# Antibody recognition of a PucR helix-turn-helix domain

The surface covered by this antibody Fv consists of a short loop, the helices on either side of it and a patch near the N-terminus. It belongs to a PucR C-terminal helix-turn-helix domain-containing protein from Eubacteriales. All structures and outcomes here are computed predictions, not experimental results.

Target sequence: MDKNLLHTGISFIENDLNISKTSSYLFLHRNTLIYRLEKIKEILGLDIKTFKDAFIFYISIKSYFISKP

Starting Fv: VH: QVQLQESGPGLVKPSETLSLTCAVSGYSISSELFWGWIRQPPGKGLEWIGSIHSSGRTKYNPSLKSRVTISVDTSKNQFSLKLSSVTAADTAVYYCAGDGSYNEPFGNWGQGTLVTVSS VL: QSVLTQPPSVSAAPGQKVTISCSGSSSVTEDDLFSWYQQLPGTAPKLLIYDNNKRPSGIPDRFSGSKSGTSATLGITGLQTGDEADYYCGTDLSSGVYVFGGGTKLEIK

A model of the two together, with the target as the first chain:
């Protein structure tokens, strides 16, 4: 998964799963943000607009960075 | 029905500041949309100058960034462009534009105003 | 050097079909949405296509859009003399910058 999708997903979670707040933060049109969230769902099977999948996504990314040498 | 109308001086002297205002009607500028300025030198293509989000955040074309300020006046339902230190290369038709109500990027455009930079 | 590259011109006869390409540089990801704008002579641009393939209200279905990877294509069928215009693609970059292609002049023979 490319770094733009990872950054979008992390930013969305860190902006309280809020489309409008994330759109403002990233300076991306809302439709582009939604499109990227759907691509994350397509690639990982995670709908990070829901808390459960956002939690799984966030923990997975943080675990990867913590486990790096 | 959203309408945008540019206003401001059509002639600006070199080294001075180009200042334009876009009046928006039929829709609140405070909506969660992007509002932008685009210019077109005579006979040439479209160049995005910058945009402002309803939150007040701005982004500018990197080639113009040091000279551009975009601001919003929500009480007047207007947003504005200031471009400092102009030269003849800044002569262009200036358009204001805003997203459509279905978040279409620049779904609504003003008619444009020619600004000539000349002594 | 252009972020979005379009051919300078295309031409076709009335009633025919034409496509206009828009090729993204390395700055464009496959995660972006493309828009297309029509600029008739002497007028402001008008949105034709957004979200790669959606038409705003009032745009006839003979205008279509598609995306493949980092490239977008505008299709126009049933060409009419009134379609003679400049056509621009546009997209957001991940940096928050918006970019337009260089434009394509459509000439109707």
């Amino acid at each position: 998964m490319d770094k733009n999708l990872l950054h979008t997903g992390i930013s969305f979670i860190e902006n309280d799963l809020n489309i409008s707040k994330t759109s403002s933060y990233l300076f991306l049109h809302r439709n582009t943000l939604i499109y990227r969230l759907e691509k994350i769902k397509e690639i990982l099977g995670l709908d990070i607009k829901t808390f459960k999948d956002a939690f799984i996504f966030y923990i997975s990314i943080k675990s990867y960075f913590i486990s790096k040498p | 029905q959203v309408q945008l109308q540019e206003s401001g001086p059509g002639l600006v002297k070199p080294s001075e500041t180009l200042s334009l205002t876009c009046a928006v009607s039929g829709y609140s500028i405070s909506s969660e949309l992007f509002w932008g300025w685009i210019r077109q030198p005579p006979g040439k293509g479209l160049e995005w100058i910058g945009s402002i989000h309803s939150s007040g955040r701005t982004k500018y074309n990197p080639s113009l960034k040091s000279r551009v300020t975009i601001s919003v006046d929500t009480s007047k339902n207007q947003f504005s462009l200031k471009l400092s230190s102009v030269t003849a290369a800044d002569t262009a038709v200036y358009y204001c534009a805003g997203d459509g109500s279905y978040n279409e990027p620049f779904g609504n455009w003003g008619q444009g105003t020619l600004v000539t930079v000349s002594s | 050097q252009s972020v979005l590259t379009q051919p300078p011109s295309v031409s076709a006869a009335p009633g025919q079909k034409v496509t206009i390409s828009c090729s993204g540089s390395s700055s464009v990801t496959e995660d972006d949405l493309f828009s297309w704008y029509q600029q008739l002579p002497g007028t402001a641009p008008k949105l034709l296509i957004y979200d790669n393939n959606k038409r705003p209200s009032g745009i006839p279905d003979r205008f279509s859009g598609s995306k493949s990877g980092t490239s977008a294509t505008l299709g126009i069928t049933g060409l009419q003399t009134g379609d003679e215009a400049d056509y621009y693609c546009g997209t957001d970059l991940s940096s928050g910058v918006y970019v337009f292609g260089g434009g394509t002049k459509l000439e109707i023979k």

Binder residues carry the prefix H: (heavy chain) or L: (light chain), and target residues have no prefix. Numbering is sequential along each chain. In the starting complex, the heavy chain covers the loop from Phe27 to His29 and the helix before it, while the light chain lies mainly along the helix from Asn31 to Lys39. Each design is made from and compared with the parent, the best design up to that point.

## The central loop and its flanking helices

Design 1 carries H:p.Tyr102Asp/L:p.Asp92Gln. Engineered into the starting Fv, the pair is predicted to tighten binding greatly. In CDR-L3, L:Asp92 hydrogen-bonds to His29, whereas the longer, neutral glutamine bonds to the backbone of Phe27 and His29 and rests against Leu28. H:Asp102 in CDR-H3 lacks the tyrosine's backbone hydrogen bond to Asn31, and L:Tyr98 leaves His29. An amide can both donate and accept hydrogen bonds, which plausibly suits exposed loop backbone, although neither change is tested alone. This design becomes the parent.

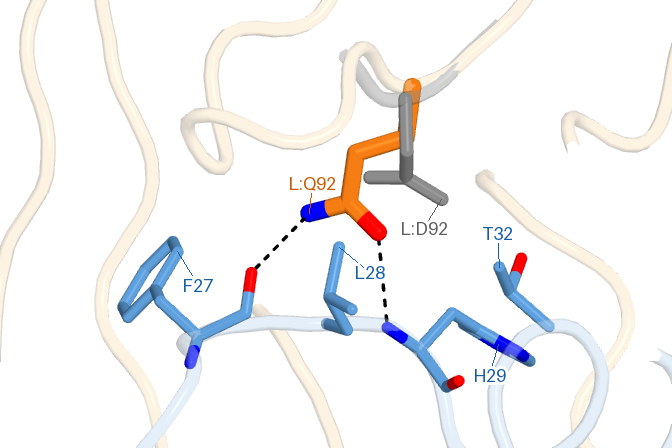
L:p.Asp92Gln beside Phe27, Leu28 and His29, with the old side chain gray, the new one orange and target residues blue. In every panel, a dashed line is a polar contact in that particular model; some don't hold up in repeat predictions, and the text doesn't count them.

Design 2, H:p.Phe34Arg/H:p.Ser55Phe, is predicted to be strongly affinity-reducing. In the parent, H:Phe34 of CDR-H1 lies against Phe27, Leu28 and His29, and H:Ser55 of CDR-H2 hydrogen-bonds to Ser24. The variant cannot be placed reliably, so its contacts are unknown. Either a charge against the largely nonpolar loop or a bulky ring at a polar contact could be responsible.

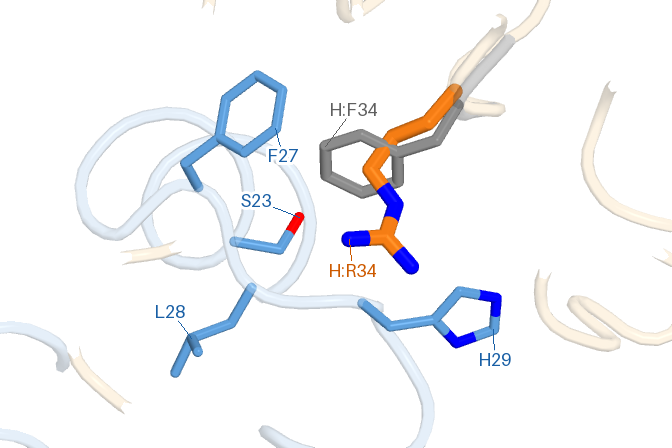
H:p.Phe34Arg with Ser23, Phe27, Leu28 and His29.

After H:p.Leu33Asp/L:p.Asp31Tyr/L:p.Ser94Asn, design 3 is expected to bind more tightly. L:Asp31 in CDR-L1 forms a salt bridge with Lys39 but sits near the like-charged Asp2. Tyrosine packs against both and keeps the contacts with Leu5 and Arg36. L:Asn94 retains the serine's hydrogen bond to Arg36 and adds bonding and packing with Asn4. Position H:33 has no stable contact in either form, and L:Glu30 loses its backbone bond to Lys39. Reduced repulsion and the Asn4 contact may both contribute. All three changes are carried forward.

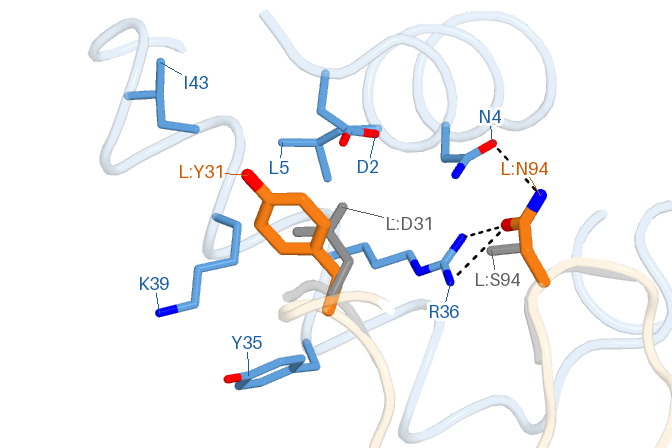
L:p.Asp31Tyr/L:p.Ser94Asn among Asp2, Asn4, Leu5, Arg36 and Lys39.

Once H:p.Glu32Asp is introduced, design 4 is modelled as neither a tighter nor a weaker binder. The shorter CDR-H1 acid keeps the salt bridge to Arg30 and adds a hydrogen bond and packing with Ser20. H:Asp102 gains a backbone bond to Asn31, while H:Asn103 stops packing against Arg30. Either acid appears to serve, and the parent is retained.

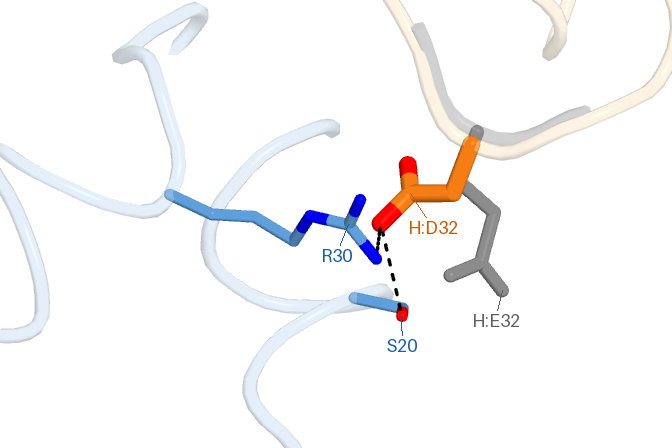
H:p.Glu32Asp with Ser20 and Arg30.

Engineered into the parent, L:p.Thr29Pro/L:p.Leu33Glu/L:p.Gln92Glu (design 5) loosens predicted binding severely. L:Thr29 only grazes Asn4 and Arg36, but L:Leu33 sits against Asn31, Thr32 and Tyr35, and L:Gln92 holds the loop backbone. No dependable complex emerges for the variant. Possible causes are a charge in place of the leucine, the loss of glutamine's hydrogen-bond donor and a proline constraint on CDR-L1.

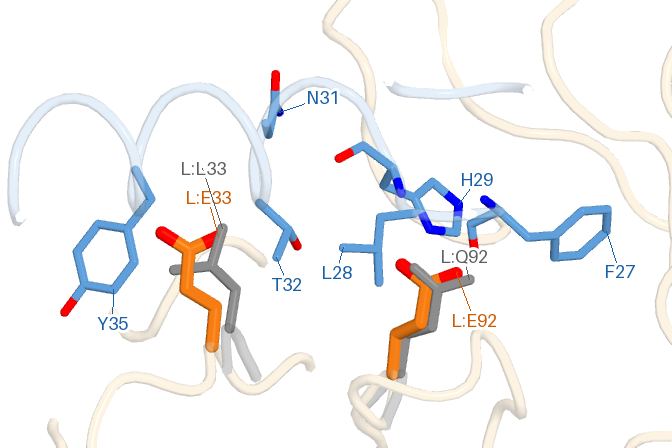
L:p.Gln92Glu/L:p.Leu33Glu laid onto the parent's pose, with Phe27, Leu28, His29, Asn31, Thr32 and Tyr35.

## Around Phe27 and the Leu5–Arg36 patch

Design 6, H:p.Ile52Trp/H:p.His53Tyr/L:p.Tyr50His, is computed to be affinity-neutral. In CDR-H2, H:Tyr53 covers Ser24 and Phe27 as the histidine does, suggesting that either ring fits. Position H:52 loses a marginal contact with Phe27, and framework position L:50 loses one with Asn31. H:Asp102 gains a backbone bond to Asn31. The changes are not kept.

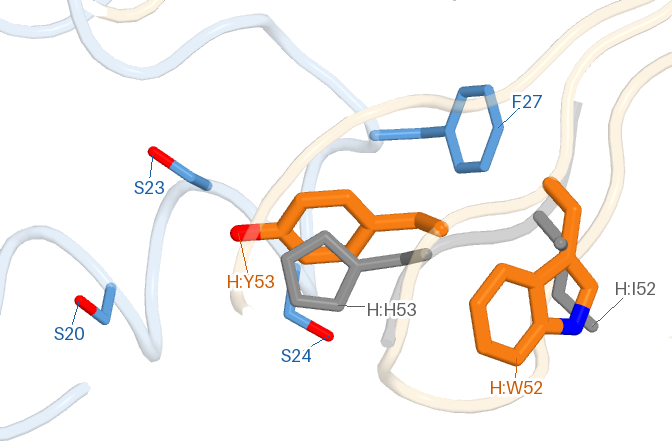
H:p.His53Tyr/H:p.Ile52Trp near Ser20, Ser23, Ser24 and Phe27.

After L:p.Tyr31Lys/L:p.Asp32Glu/L:p.Gly96Trp, design 7 is expected to bind far more loosely. The parent has L:Tyr31 against Asp2, Leu5, Arg36 and Lys39, L:Asp32 paired with Arg36, and L:Gly96 of CDR-L3 just brushing Phe27. The variant's placement is uncertain. Lysine may be repelled by Arg36 and Lys39, the longer acid may misalign the salt bridge, or tryptophan may not fit in place of glycine.

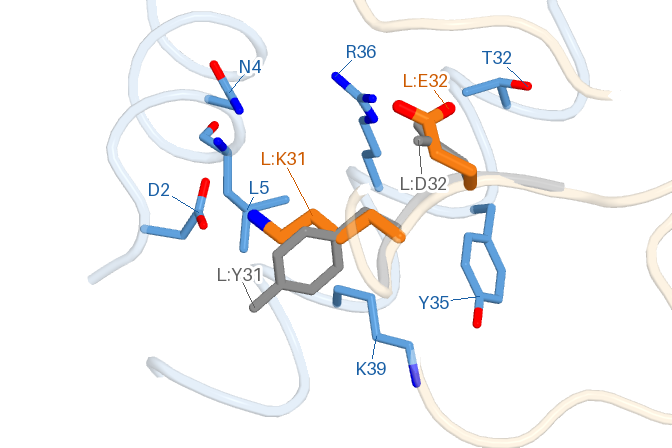
L:p.Tyr31Lys/L:p.Asp32Glu laid onto the parent's pose, with Asp2, Leu5, Arg36 and Lys39.

Once H:p.Lys59Leu/L:p.Tyr31Glu/L:p.Gly96Met is introduced, design 8 becomes a much weaker binder in the prediction. It alters the CDR-H2 lysine that lies against Phe27, returns an acid to the vicinity of Asp2 and again enlarges L:96. Without a trustworthy structure or a single-change comparison, these effects cannot be separated.

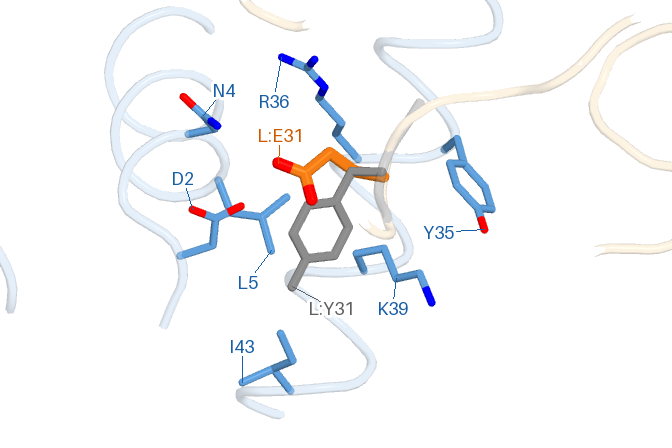
L:p.Tyr31Glu with Asp2, Leu5, Arg36 and Lys39.

Engineered into the parent alone, L:p.Gly96Asp (design 9) is predicted to loosen binding sharply. The glycine's faint contact with Phe27 disappears, and the aspartate finds no stable partner. Elsewhere, H:His53 leaves Phe27, H:Ser55 releases Ser24 and L:Tyr31 loses its backbone bond to Arg36. New contacts from H:Asn103 to His29 and Arg30, and from L:Tyr31 to Asp2, evidently do not compensate. Glycine probably permits a loop shape or close approach that larger residues disturb, which would also fit designs 7 and 8.

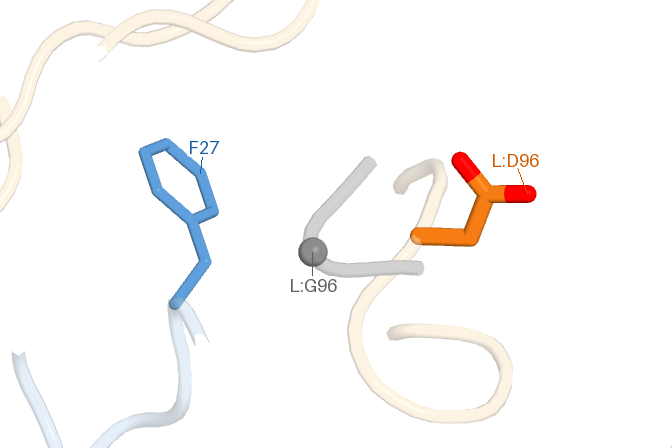
L:p.Gly96Asp beside Phe27.

Design 10, L:p.Tyr31Leu, is predicted to be affinity-enhancing. Leucine keeps the packing against Leu5 and Arg36 but gives up Asp2, Lys39 and the backbone bond to Arg36. Across the interface, H:Asp33 now forms a salt bridge with Arg30. A compact aliphatic group may match Leu5 and the hydrocarbon stem of Arg36 better than a large ring or a charge does. This design becomes the parent.

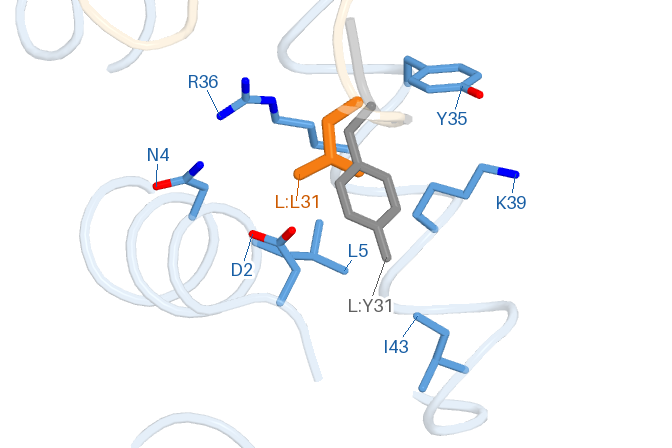
L:p.Tyr31Leu with Asp2, Leu5, Arg36 and Lys39.

## The Asn31–Tyr35 face and the adjoining loop

After L:p.Leu33Ala, design 11 is expected to bind much more loosely. The CDR-L1 leucine spans Asn31, Thr32 and Tyr35, whereas alanine reaches only Tyr35. This single change suggests that filling the space against the helix is important.

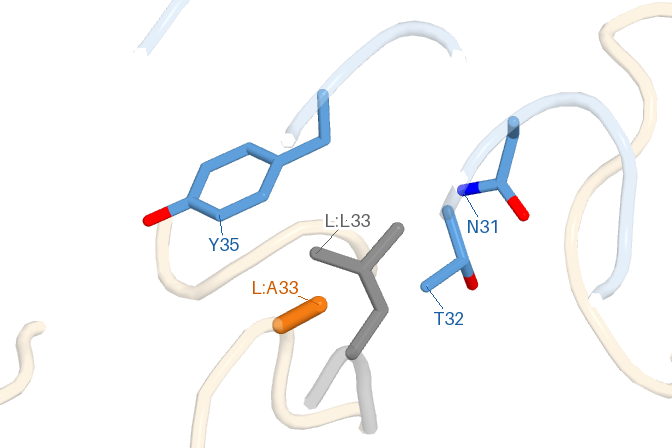
L:p.Leu33Ala facing Asn31, Thr32 and Tyr35.

Once H:p.Arg57Tyr/L:p.Gln92Arg is introduced, design 12 is modelled as a far weaker binder. Both parent residues engage target backbone: H:Arg57 of CDR-H2 at Tyr25, while also lying against Phe27, and L:Gln92 at Phe27 and His29. The variant has no well-defined binding mode. Tyrosine may fail to reproduce the first interaction, and arginine may be too long for the second.

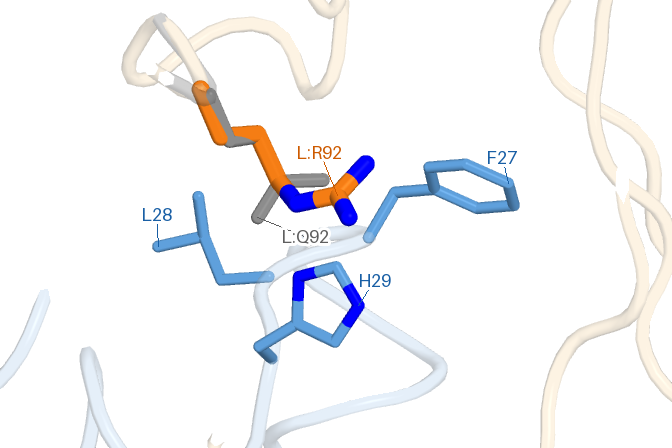
L:p.Gln92Arg laid onto the parent's pose, with Phe27, Leu28 and His29.

Engineered into the parent, L:p.Leu33Trp/L:p.Leu93Gly (design 13) greatly loosens computed binding. Tryptophan still meets Asn31 and Thr32 and adds a hydrogen bond to Thr32, but it loses Tyr35. Position L:93 only skims Leu28 in either form. Like alanine, tryptophan covers just part of the leucine's site, although added flexibility in CDR-L3 could also account for the loss.

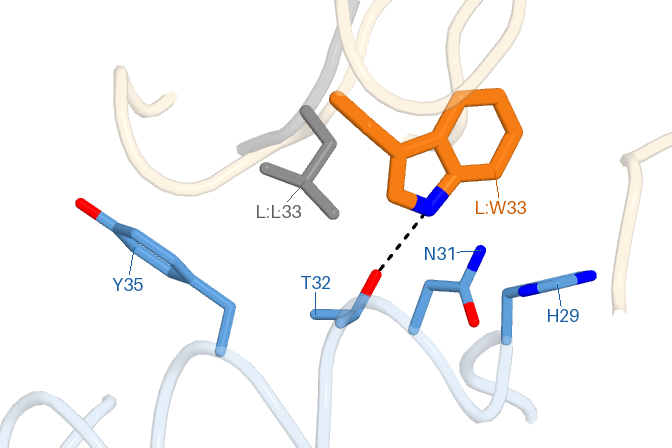
L:p.Leu33Trp with His29, Asn31, Thr32 and Tyr35.

## Heavy-chain contacts from Ser23 to Asn31

Design 14, H:p.Ser55Asn/H:p.Gly107Ala, is predicted to be affinity-neutral. Asparagine takes over the serine's hydrogen bond to Ser24, and H:107 in CDR-H3 has no stable contact before or after. H:Asn103 gains packing with His29 and bonds to the backbone of Arg30 and Asn31, without evident benefit. The parent is retained.

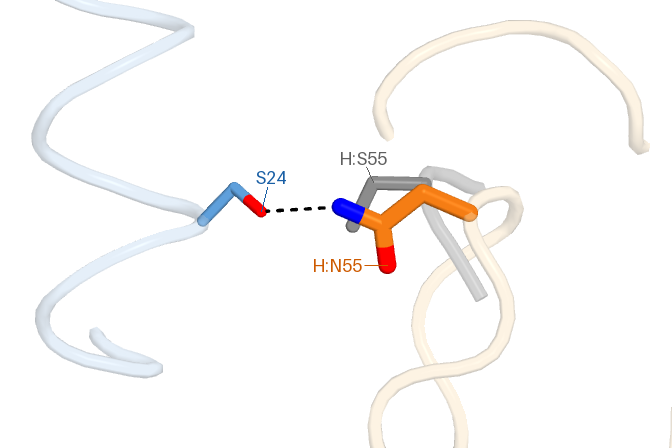
H:p.Ser55Asn beside Ser24.

After H:p.Asn103Arg, design 15 is expected to bind about as before. The CDR-H3 asparagine hydrogen-bonds to Arg30, packs against it and makes a backbone bond to Asn31. Arginine keeps the packing and makes a backbone bond to His29 instead, but it brings a like charge near Arg30, and the H:Asp33 salt bridge is lost. The contacts do not explain why this is tolerated. The change is not kept.

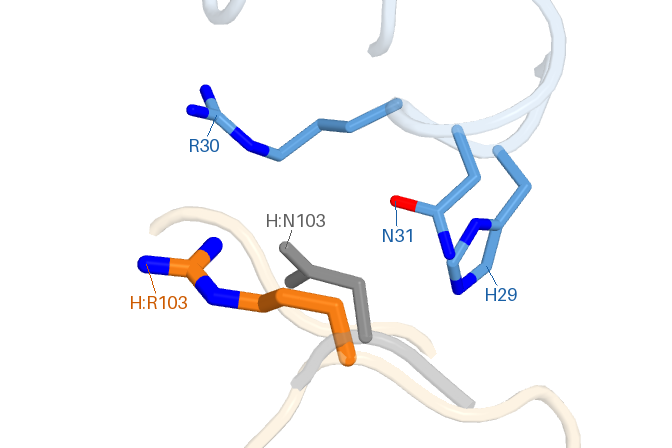
H:p.Asn103Arg with His29, Arg30 and Asn31.

Once H:p.Ser55Asn is introduced alone, design 16 is predicted to be neither tighter nor weaker. The hydrogen bond to Ser24 persists and no other contact shifts, so the two small polar residues appear interchangeable. Serine stays in the parent.

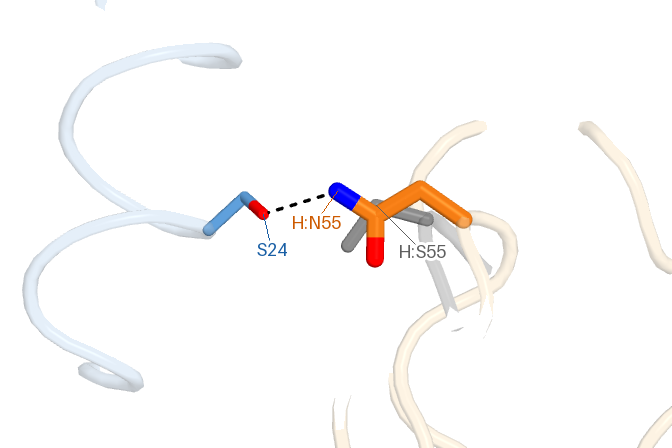
H:p.Ser55Asn and the target's Ser24.

Engineered into the parent, H:p.Phe34Tyr/L:p.Thr29Val (design 17) loosens predicted binding. Tyrosine preserves the ring's contacts with Phe27, Leu28 and His29 and adds hydrogen bonds to the backbone of Ser23 and Leu28. Valine drops the threonine's slight contact with Asn4. H:Asn103 gains contacts with His29 and Arg30, and H:Asp99 packs against His29, but the H:Asp33–Arg30, H:Ser55–Ser24 and L:Leu31–Leu5 interactions are lost. Accommodating the hydroxyl may shift the whole Fv, though a role for the valine cannot be excluded. The parent is retained.

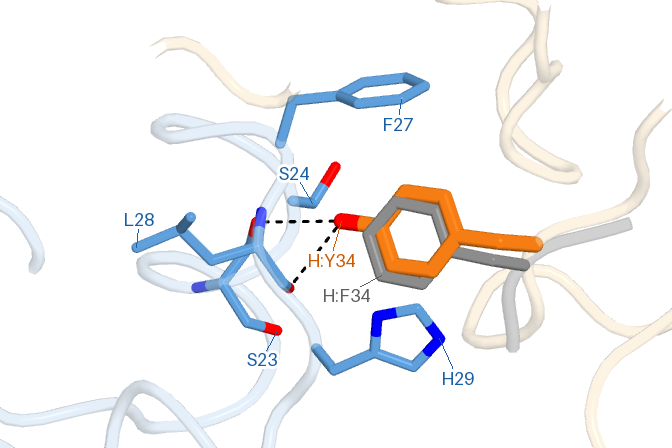
H:p.Phe34Tyr with Ser23, Ser24, Phe27, Leu28 and His29.

## The whole interface

Design 10 is the best overall, with a confidently modelled interface and far better predicted binding than the starting Fv. It differs from the start by H:p.Leu33Asp/H:p.Tyr102Asp/L:p.Asp31Leu/L:p.Asp92Gln/L:p.Ser94Asn.

Final Fv: VH: QVQLQESGPGLVKPSETLSLTCAVSGYSISSEDFWGWIRQPPGKGLEWIGSIHSSGRTKYNPSLKSRVTISVDTSKNQFSLKLSSVTAADTAVYYCAGDGSDNEPFGNWGQGTLVTVSS VL: QSVLTQPPSVSAAPGQKVTISCSGSSSVTELDLFSWYQQLPGTAPKLLIYDNNKRPSGIPDRFSGSKSGTSATLGITGLQTGDEADYYCGTQLNSGVYVFGGGTKLEIK

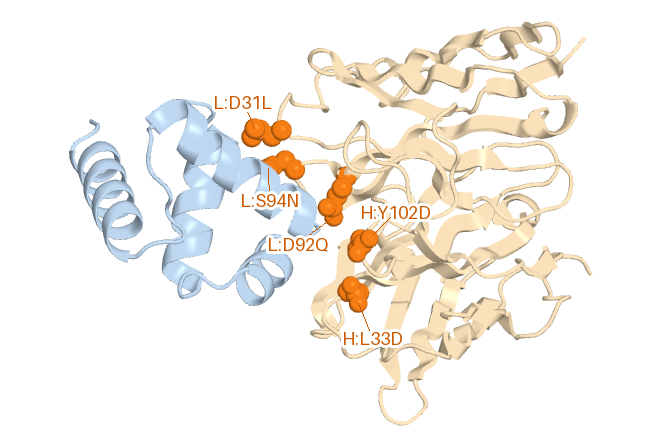
The final complex, with the target pale blue, the binder pale orange and side chains that differ from the start as orange spheres.

At the Phe27–His29 loop, the predictions favor a nonpolar ring at H:34 and side chains that hydrogen-bond to target backbone, namely glutamine at L:92 and arginine at H:57. These preferences come from combined changes, as does the support for L:Asp32 and L:Asn94 at Arg36 and for H:Asp33 at Arg30. Single changes give firmer support to leucine at L:31 against Leu5 and Arg36, leucine at L:33 across Asn31, Thr32 and Tyr35, and glycine at L:96.

The predictions tolerate either acid at H:32, histidine or tyrosine at H:53, serine or asparagine at H:55, and asparagine or arginine at H:103. They disfavor designs that put a charge at L:31, L:92 or H:34, that shrink, enlarge or charge L:Leu33, or that add a side chain at L:96. Extra hydrogen bonds alone are a poor guide to predicted affinity, particularly when existing packing is lost with them.